Interviewer: How does an antibody grip a site that mixes an acidic loop with helices bearing greasy side chains and both kinds of charge? That is the problem posed by this T6SS transcription factor RovC-like DNA binding domain-containing protein.

The target: MPAELELDPDVDDQAPDGPDVTPYDEAHFVTYLRLLDAKADGAHWTEVARIVLHRDPDREEARTRRCFESHMVRAQWMTKRGYRRLLEQSVEQARRPRS

The starting Fv: VH: QVQLVQSGAEVKKPGASVKVSCKASGYTFLYSRMHWVRQAPGQGLEWMGRIYPFIGNTKYAPRLQDRVTMTRDTSTSTVYMELSSLRSEDTAVYYCARLRSIPKGYWGQGTTVTVSS VL: DVVMTQSPLSLPVTLGQPASISCKSSQSLVRGSGYSYLNWFQQRPGQSPRRLIYEASKRWSGVPDRFSGSGSGTDFTLKISRVEAEDVGVYYCMQNKSSPLTFGQGTRLEIK

Predicted complex (target, then binder):
């Protein structure tokens, strides 16, 4: 567990799409939570991209949309499958015998 | 509807500790960080720190980091703020709050803590 | 720490007249995307604070249109076009770009 999470990190054009939690995902957990929270609030994707992803949809709409969509998909994956994987790793570590 | 309901007022002696609770409802508790802000009588607002309920990670204001502890109970959707080694200058109203611009921010009703000798 | 300086600290205003509150930050609050990490809160007597303005100029849900925010970089202004009796209270700017989050000292608005 990192001692401190970056509150407002910059993002890549594309989120990871593989089956395992990556170091990028761990560094962007706050970003994913913000995306999910904004979605639940009904925020327009262009405002979310500006505020959460630090991208300007007025200058680079297609690139910004791809960034937004990939990170939203990844955020949803993190709450369904990625979160369970982190919990499983924690359970495996807790089961190690003490010498 | 988002609600942040805090525990009741406290009166403490110098050197004691206080633990204030903040129960959240009306949103997904794990997704939003929770901040604590206090306000001494007649004074402005002072940020104390925040917690992410999902993993329990915290960050505290440097002035307070040796005396403040924030925790949560995910089963009751409740965060706690504990301030130790109380001094008279810790007399304040203590608020829990969501301070994000997206989604909507909310403040608890405040908890008055009075520290008197 | 980012220092937030408000002026004036006390603002007596005649009912129905405009009011203006300045907030200056010790560091730029603008990110490269144009986002301004500047917020305004209102605290009515005996109440918890409530947000009025986010991103320097955007009104929060349910905030009357007589409230407006402007500015960028390090200089920001909150304006009330026509002060009403319910506007009495203390107004705070806050930056949320850097930790620790910091507030201005507050501006007490009163009807004279």
């Amino acid at each position: 567990m990192p001692a401190e999470l970056e509150l407002d990190p910059d993002v890549d054009d594309q989120a990871p799409d593989g089956p395992d939690v990556t170091p990028y995902d761990e560094a962007h957990f706050v970003t994913y939570l913000r995306l999910l929270d904004a979605k639940a609030d009904g925020a327009h994707w262009t405002e979310v991209a500006r505020i959460v992803l630090h991208r300007d949809p007025d200058r680079e709409e297609a690139r910004t949309r791809r960034c937004f969509e990939s990170h939203m998909v990844r955020a949803q994956w993190m709450t369904k499958r990625g979160y369970r994987r982190l919990l499983e790793q924690s359970v495996e570590q807790a089961r190690r015998p003490r010498s | 509807q988002v609600q942040l309901v805090q525990s009741g007022a406290e009166v403490k002696k110098p050197g004691a500790s206080v633990k204030v609770s903040c129960k959240a409802s009306g949103y997904t508790f794990l997704y939003s960080r929770m901040h604590w802000v206090r306000q001494a009588p007649g004074q402005g607002l002072e940020w104390m720190g925040r917690i992410y309920p999902f993993i329990g990670n915290t960050k505290y204001a440097p002035r307070l980091q040796d005396r403040v502890t924030m925790t949560r109970d995910t089963s009751t959707s409740t965060v706690y703020m504990e301030l130790s080694s109380l001094r008279s200058e810790d007399t304040a109203v203590y608020y829990c709050a969501r301070l994000r611009s997206i989604p909507k921010g909310y403040w608890g009703q405040g908890t008055t803590v009075t520290v008197s000798s | 720490d980012v220092v937030m300086t408000q002026s004036p600290l006390s603002l007596p205003v005649t009912l129905g007249q405009p009011a203006s509150i300045s907030c200056k930050s010790s560091q730029s609050l603008v990110r490269g995307s144009g986002y301004s990490y500047l917020n305004w809160f209102q605290q009515r007597p005996g109440q918890s604070p409530r947000r009025l303005i986010y991103e320097a100029s955007k009104r929060w849900s349910g905030v009357p249109d007589r409230f407006s925010g402007s500015g960028s970089g390090t200089d920001f202004t909150l304006k009330i076009s026509r002060v009403e009796a319910e506007d009495v209270g203390v107004y705070y700017c806050m930056q949320n770009k850097s930790s620790p989050l910091t507030f201005g000292q507050g501006t007490r608005l009163e009807i004279k």

Designer: Every structure and binding outcome here is computed rather than measured. Numbering is sequential along each chain. Binder residues carry VH or VL, and unmarked ones are the target's.

Interviewer: The start, our first parent, has no reliable pose, so its contacts are unknown. Does VH Y31L, in CDR-H1, make a better or a worse binder?

Designer: A worse one, by prediction. An aromatic ring gives way to a smaller aliphatic group, but no dependable pose explains the cost.

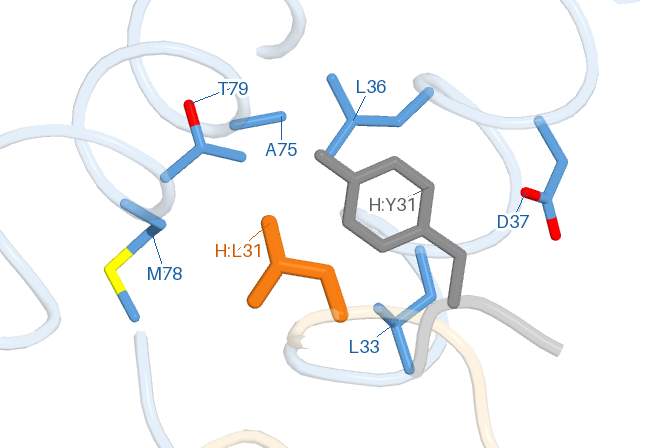
VH Y31L, with the old side chain gray, the new one orange, and target residues including L36, D37 and T79 blue. Only one of the repeated predictions is pictured each time, with dashes for its possible hydrogen bonds; only those that persist from model to model count as bonds in the text.

Interviewer: Would you expect VH R98Y/VL R31L, in CDR-H3 and CDR-L1, to destabilise the complex?

Designer: Yes, it is likely destabilised, and the pose stays uncertain. Removing two positive charges may be costly against so many acidic residues.

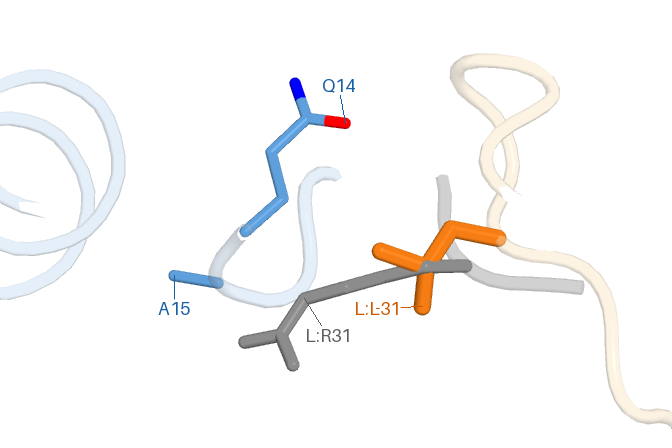
VL R31L in overlaid models, with target Q14 and A15.

Interviewer: Does VH S32K, in CDR-H1, strengthen or weaken the complex?

Designer: It is predicted to weaken it. Lysine may be too bulky here, though I have no trustworthy contacts to check.

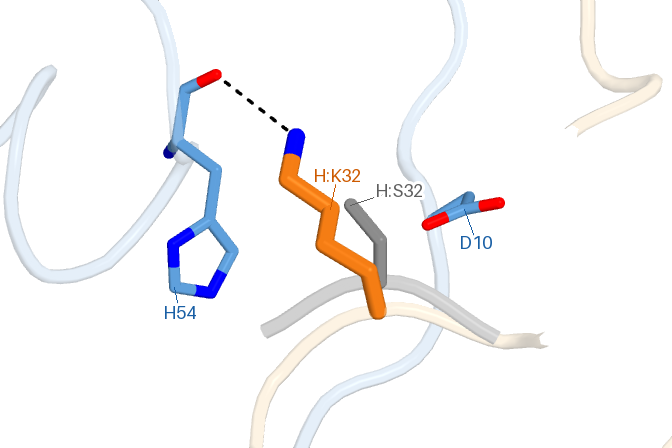
VH S32K in overlaid models, with target D10 and H54.

Interviewer: In the model, does VH Y52F/VL Y37G, in CDR-H2 and CDR-L1, tighten or loosen the complex?

Designer: It loosens it, so the start remains the parent. One tyrosine loses its hydroxyl and the other its whole side chain, and I can't tell which loss matters.

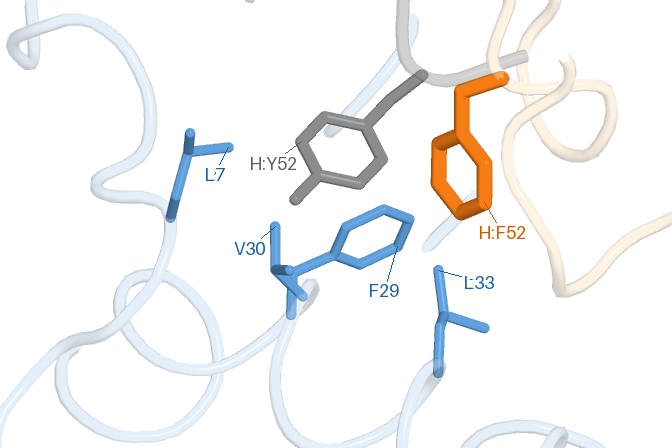
VH Y52F with target L7, F29, V30 and L33.

Interviewer: Suppose I'm considering ordering VL S98Y, in CDR-L3. Does it bind better or worse than the parent?

Designer: Far better, by prediction, and it becomes the parent. A well-defined pose appears, with the tyrosine against A3 and E4. Its broad ring probably gives that target loop a surface that serine can't supply.

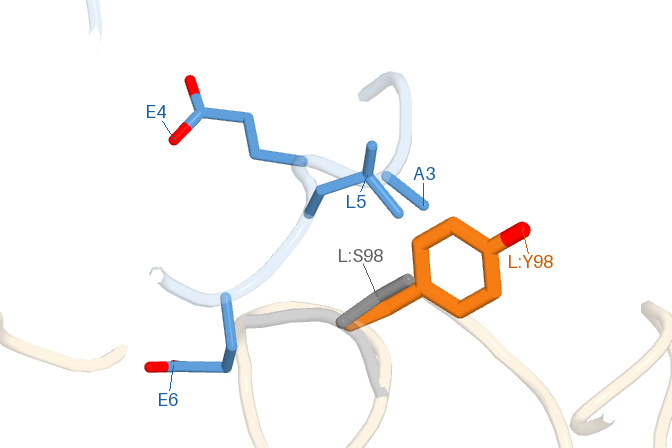
VL S98Y in overlaid models, with target A3, E4, L5 and E6.

Interviewer: Next door, VL K97 rests against L5 and shares a backbone-to-backbone hydrogen bond with E6. Is VL K97S a better or a worse binder?

Designer: Far worse in the prediction, with no reliable pose. Serine could still make the backbone bond, so I suspect the loss of lysine's long carbon chain or its charge.

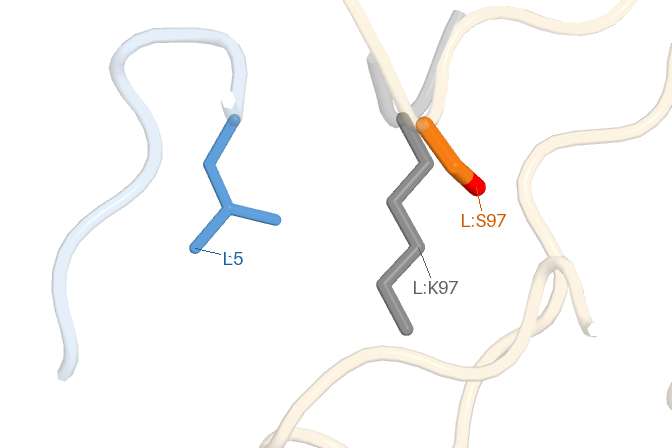
VL K97S overlaid on the parent's pose, with target L5.

Interviewer: VH S32 hydrogen-bonds to D37, and VL Y98 lies against A3 and E4. Would you expect VH S32Y/VL Y98H to destabilise the complex?

Designer: Yes, likely severely, and the pose becomes uncertain. Tyrosine may crowd D37, or histidine may cover the loop poorly. This step can't separate them.

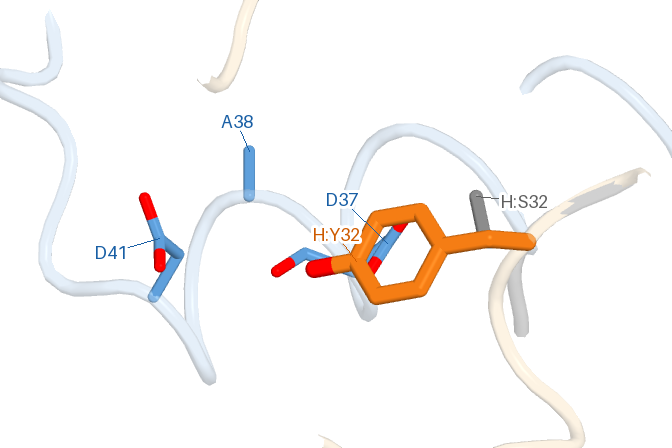
VH S32Y overlaid on the parent's pose, with target D37, A38 and D41.

Interviewer: VL K97A/Y98H changes two residues lining the stretch from A3 to E6. Does it strengthen or weaken the complex?

Designer: It greatly weakens the modelled complex, leaving no settled pose. Both side chains shrink, which plausibly strips support from the loop.

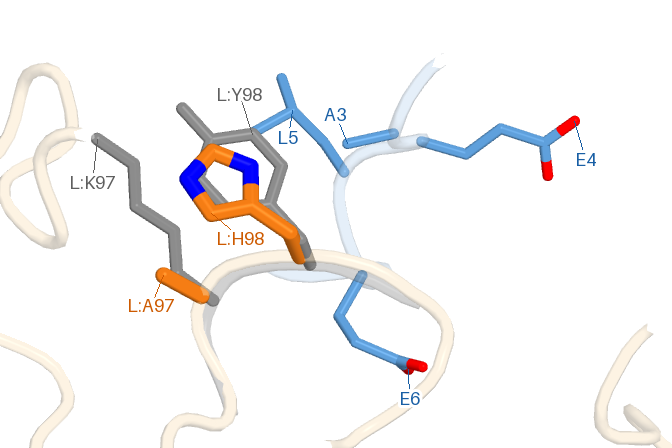
VL K97A/Y98H overlaid on the parent's pose, with target A3 through E6.

Interviewer: Does VL K97A alone, shortening the side chain on L5, tighten or loosen the modelled complex?

Designer: It loosens it sharply, again without a dependable pose. This mutation is enough by itself, probably because alanine can't cover L5. The effect of VL Y98H alone stays unknown.

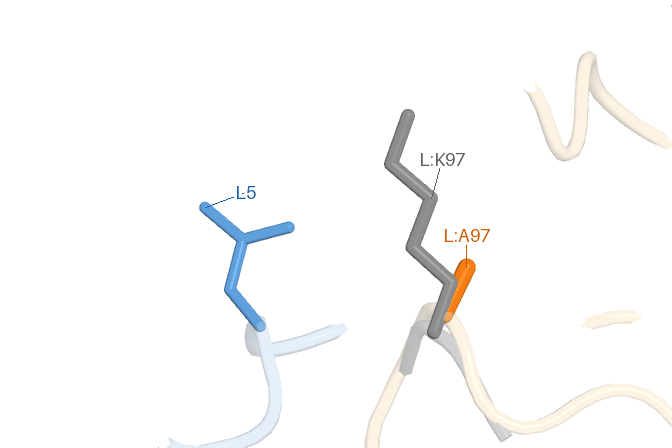
VL K97A overlaid on the parent's pose, with target L5.

Interviewer: VL W60, in CDR-L2, has no consistent target contact. Would VL W60D bind better or worse?

Designer: Predicted binding improves, and the mutation is carried forward. The aspartate has no consistent contact either, although VL S99 gains a hydrogen bond to E6. Any effect seems indirect, and local contacts don't explain it.

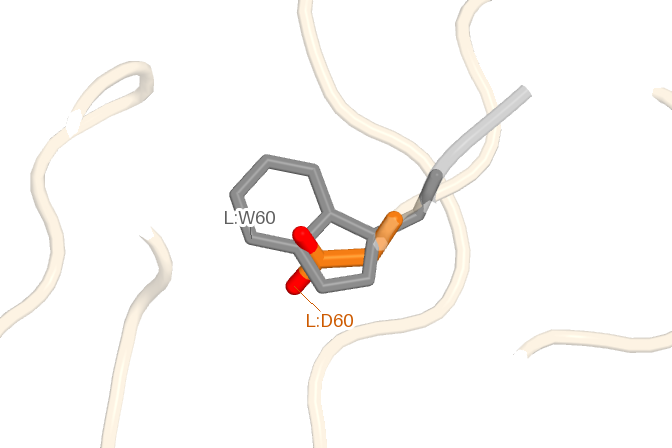
VL W60D, with no target residue near enough to draw.

Interviewer: VH Y27, in CDR-H1, has no lasting contact, while VH R100, in CDR-H3, sits near the similarly charged R34. Does VH Y27F/R100Y make a better or a worse binder?

Designer: A better one, as computed, and our new parent. VH F27 grazes D41, and VH Y100 hydrogen-bonds to E6. VH I55 now meets F29, while VL S99 loses its bond to E6. Relieving repulsion with R34 is a plausible reason, but neither mutation is isolated.

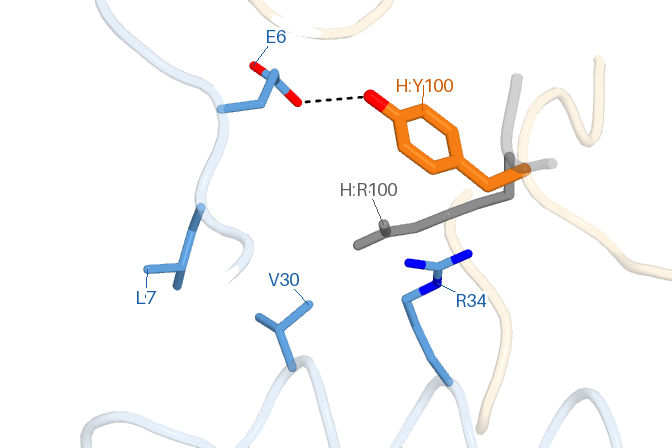
VH R100Y with target E6, L7, V30 and R34.

Interviewer: In CDR-H2, VH Y52 touches V30, and VH F54 nestles among F29, L33, T79 and Y83. Would you expect VH Y52F/F54Y to destabilise the complex?

Designer: Yes, likely by a lot, with no credible pose left. The added hydroxyl may suit that largely hydrophobic patch poorly, or the removed one may matter.

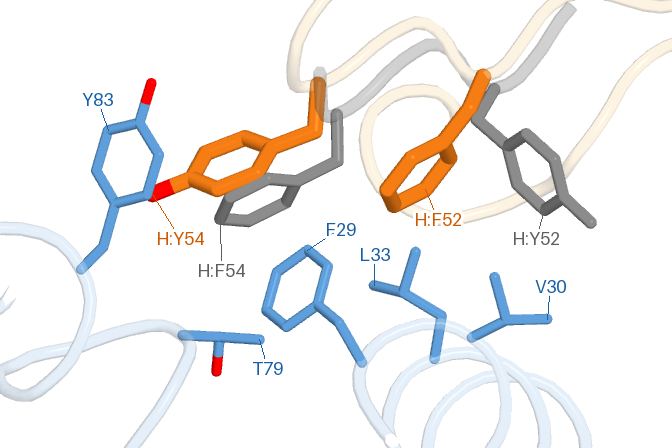
VH Y52F/F54Y overlaid on the parent's pose, with target F29, V30, L33, T79 and Y83.

Interviewer: VL K97 still contacts L5 and the E6 backbone. Does VL K97A strengthen or weaken this newer parent's complex?

Designer: It weakens it greatly in the prediction, and the pose is again unreliable. The gains elsewhere apparently can't replace this lysine.

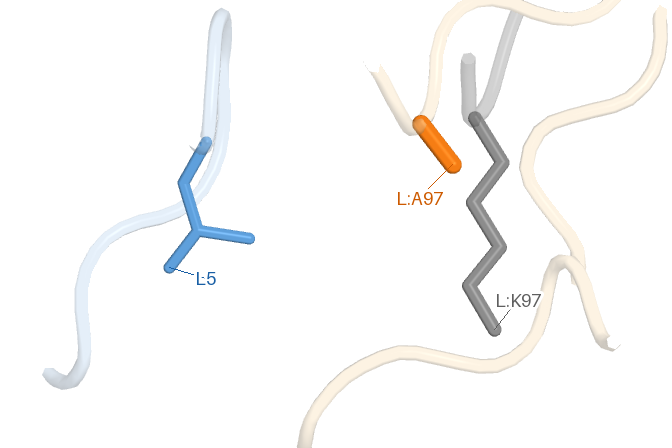
VL K97A with target L5.

Interviewer: VH S32 now only brushes D37. Does VH S32N tighten or loosen the modelled complex?

Designer: It loosens it drastically, leaving no clear pose. Lysine, tyrosine and asparagine are all larger than serine and all appear in poorer variants, which suggests limited room.

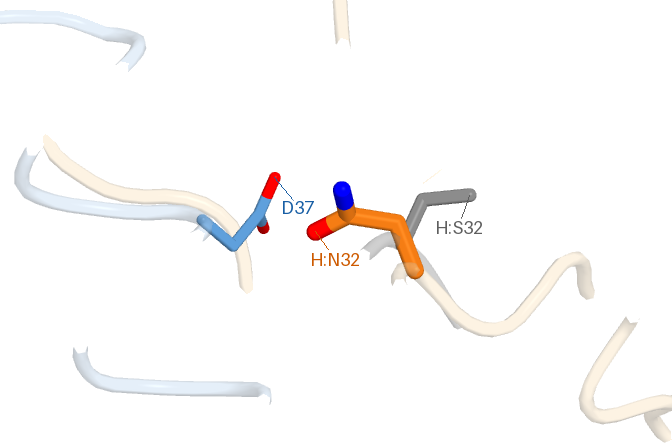
VH S32N overlaid on the parent's pose, with target D37.

Interviewer: In CDR-L3, VL S99 hydrogen-bonds backbone to backbone with E4, and VL L101 leans on E6. Would VL S99I/L101R bind better or worse?

Designer: Predicted binding drops steeply, and the pose is unresolved. Arginine near a glutamate sounds attractive, but either larger side chain might disturb the close fit between the loops.

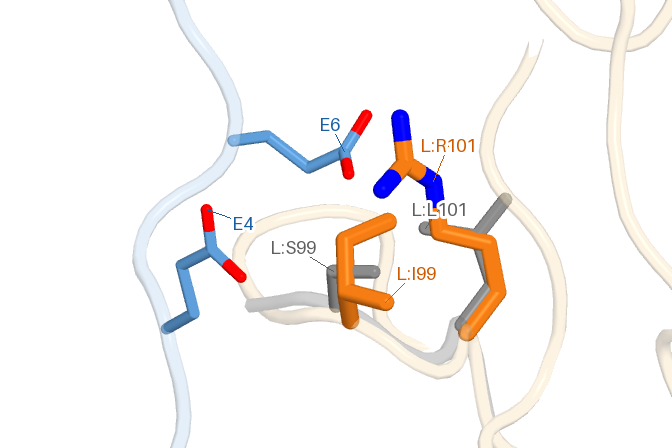
VL S99I/L101R overlaid on the parent's pose, with target E4 and E6.

Interviewer: VH R33, in CDR-H1, puts a positive charge near R34, and VH Y100 hydrogen-bonds to E6. Is VH R33E/Y100K a better or a worse binder?

Designer: Better, by prediction, and both mutations are kept. VH E33 forms a salt bridge with R34, VH K100 forms one with E6, and VH I102 gains contact with E47. Each new residue also sits near a like charge, E6 and R34 respectively, but the paired attractions probably outweigh that.

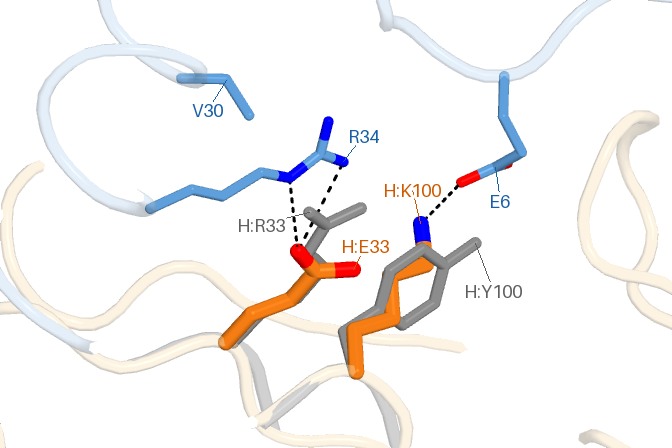
VH R33E/Y100K with target E6, V30 and R34.

Interviewer: VH E33 bridges to R34, and VL Y35, in CDR-L1, covers I51 and H54. Would you expect VH E33D/VL Y35D to destabilise the complex?

Designer: Yes, it is likely destabilised. VH D33 has no regular contact, perhaps being too short to reach R34. VL D35 hydrogen-bonds to H54, and VH K100 gains a backbone hydrogen bond with R34, but these apparently don't repay the lost bridge and ring packing.

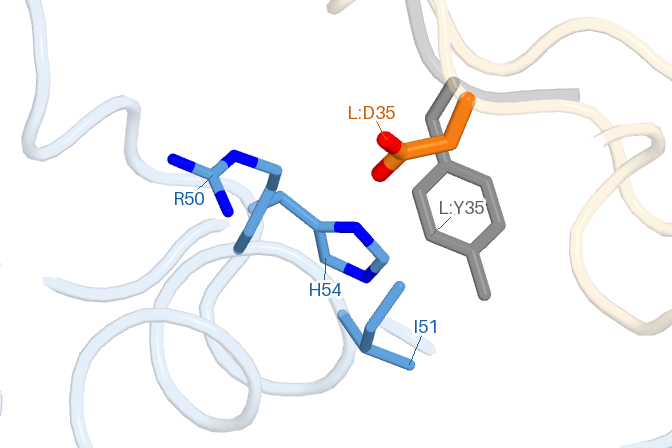
VL Y35D with target R50, I51 and H54.

Interviewer: VH I55, in CDR-H2, sits against F29. Does VH I55L strengthen or weaken the complex?

Designer: Neither, as modelled, so the parent stays. Leucine touches F29 and also L87, and the two hydrophobic isomers seem to serve about equally.

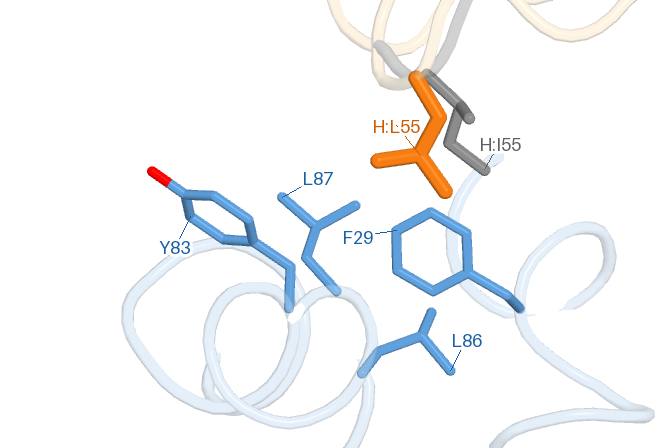
VH I55L with target F29, Y83, L86 and L87.

Interviewer: Which design ranks highest overall?

Designer: The one carrying VH Y27F/R33E/R100K and VL W60D/S98Y. It is predicted to be far better than the start, with a confidently modelled interface.

Its sequence: VH: QVQLVQSGAEVKKPGASVKVSCKASGFTFLYSEMHWVRQAPGQGLEWMGRIYPFIGNTKYAPRLQDRVTMTRDTSTSTVYMELSSLRSEDTAVYYCARLKSIPKGYWGQGTTVTVSS VL: DVVMTQSPLSLPVTLGQPASISCKSSQSLVRGSGYSYLNWFQQRPGQSPRRLIYEASKRDSGVPDRFSGSGSGTDFTLKISRVEAEDVGVYYCMQNKYSPLTFGQGTRLEIK

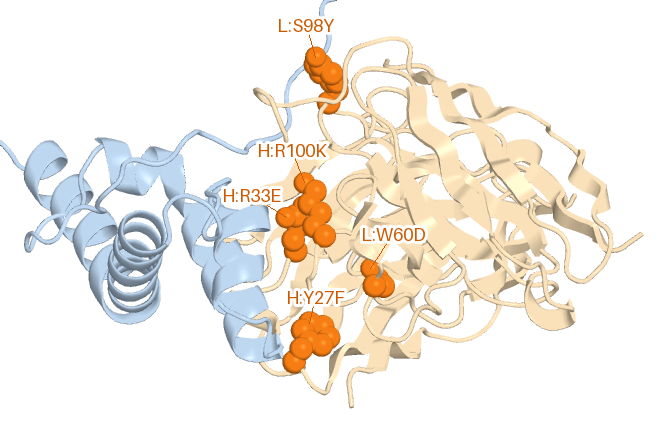
The whole final complex, with the target pale blue, the binder pale orange, and side chains that differ from the start as orange spheres.

Interviewer: What does this target want from a binder?

Designer: Along the loop from A3 to E6, the predictions favor backbone pairing supported by tyrosine at VL 98 and lysine at VL 97. Single mutations back both choices. Facing R34 and E6, they favor complementary charges, with glutamate at VH 33 and lysine at VH 100 as a pair.

On the helices, they favor hydrophobic cover: phenylalanine at VH 54 and isoleucine or leucine at VH 55 around F29, and VH I102 and VL Y35 around I51. The model also shows VH Y31 against L36, VH Y52 hydrogen-bonding to R34, and salt bridges from VH R98 to D37 and D41 and from VL R31 to D8 and D10, though most of these residues are never varied alone.

The predictions argue against enlarging VH S32 or shortening VL K97. With less certainty about the individual mutations, they also disfavor adding bulk at VL 99 and VL 101, or moving the hydroxyl from VH 52 to VH 54.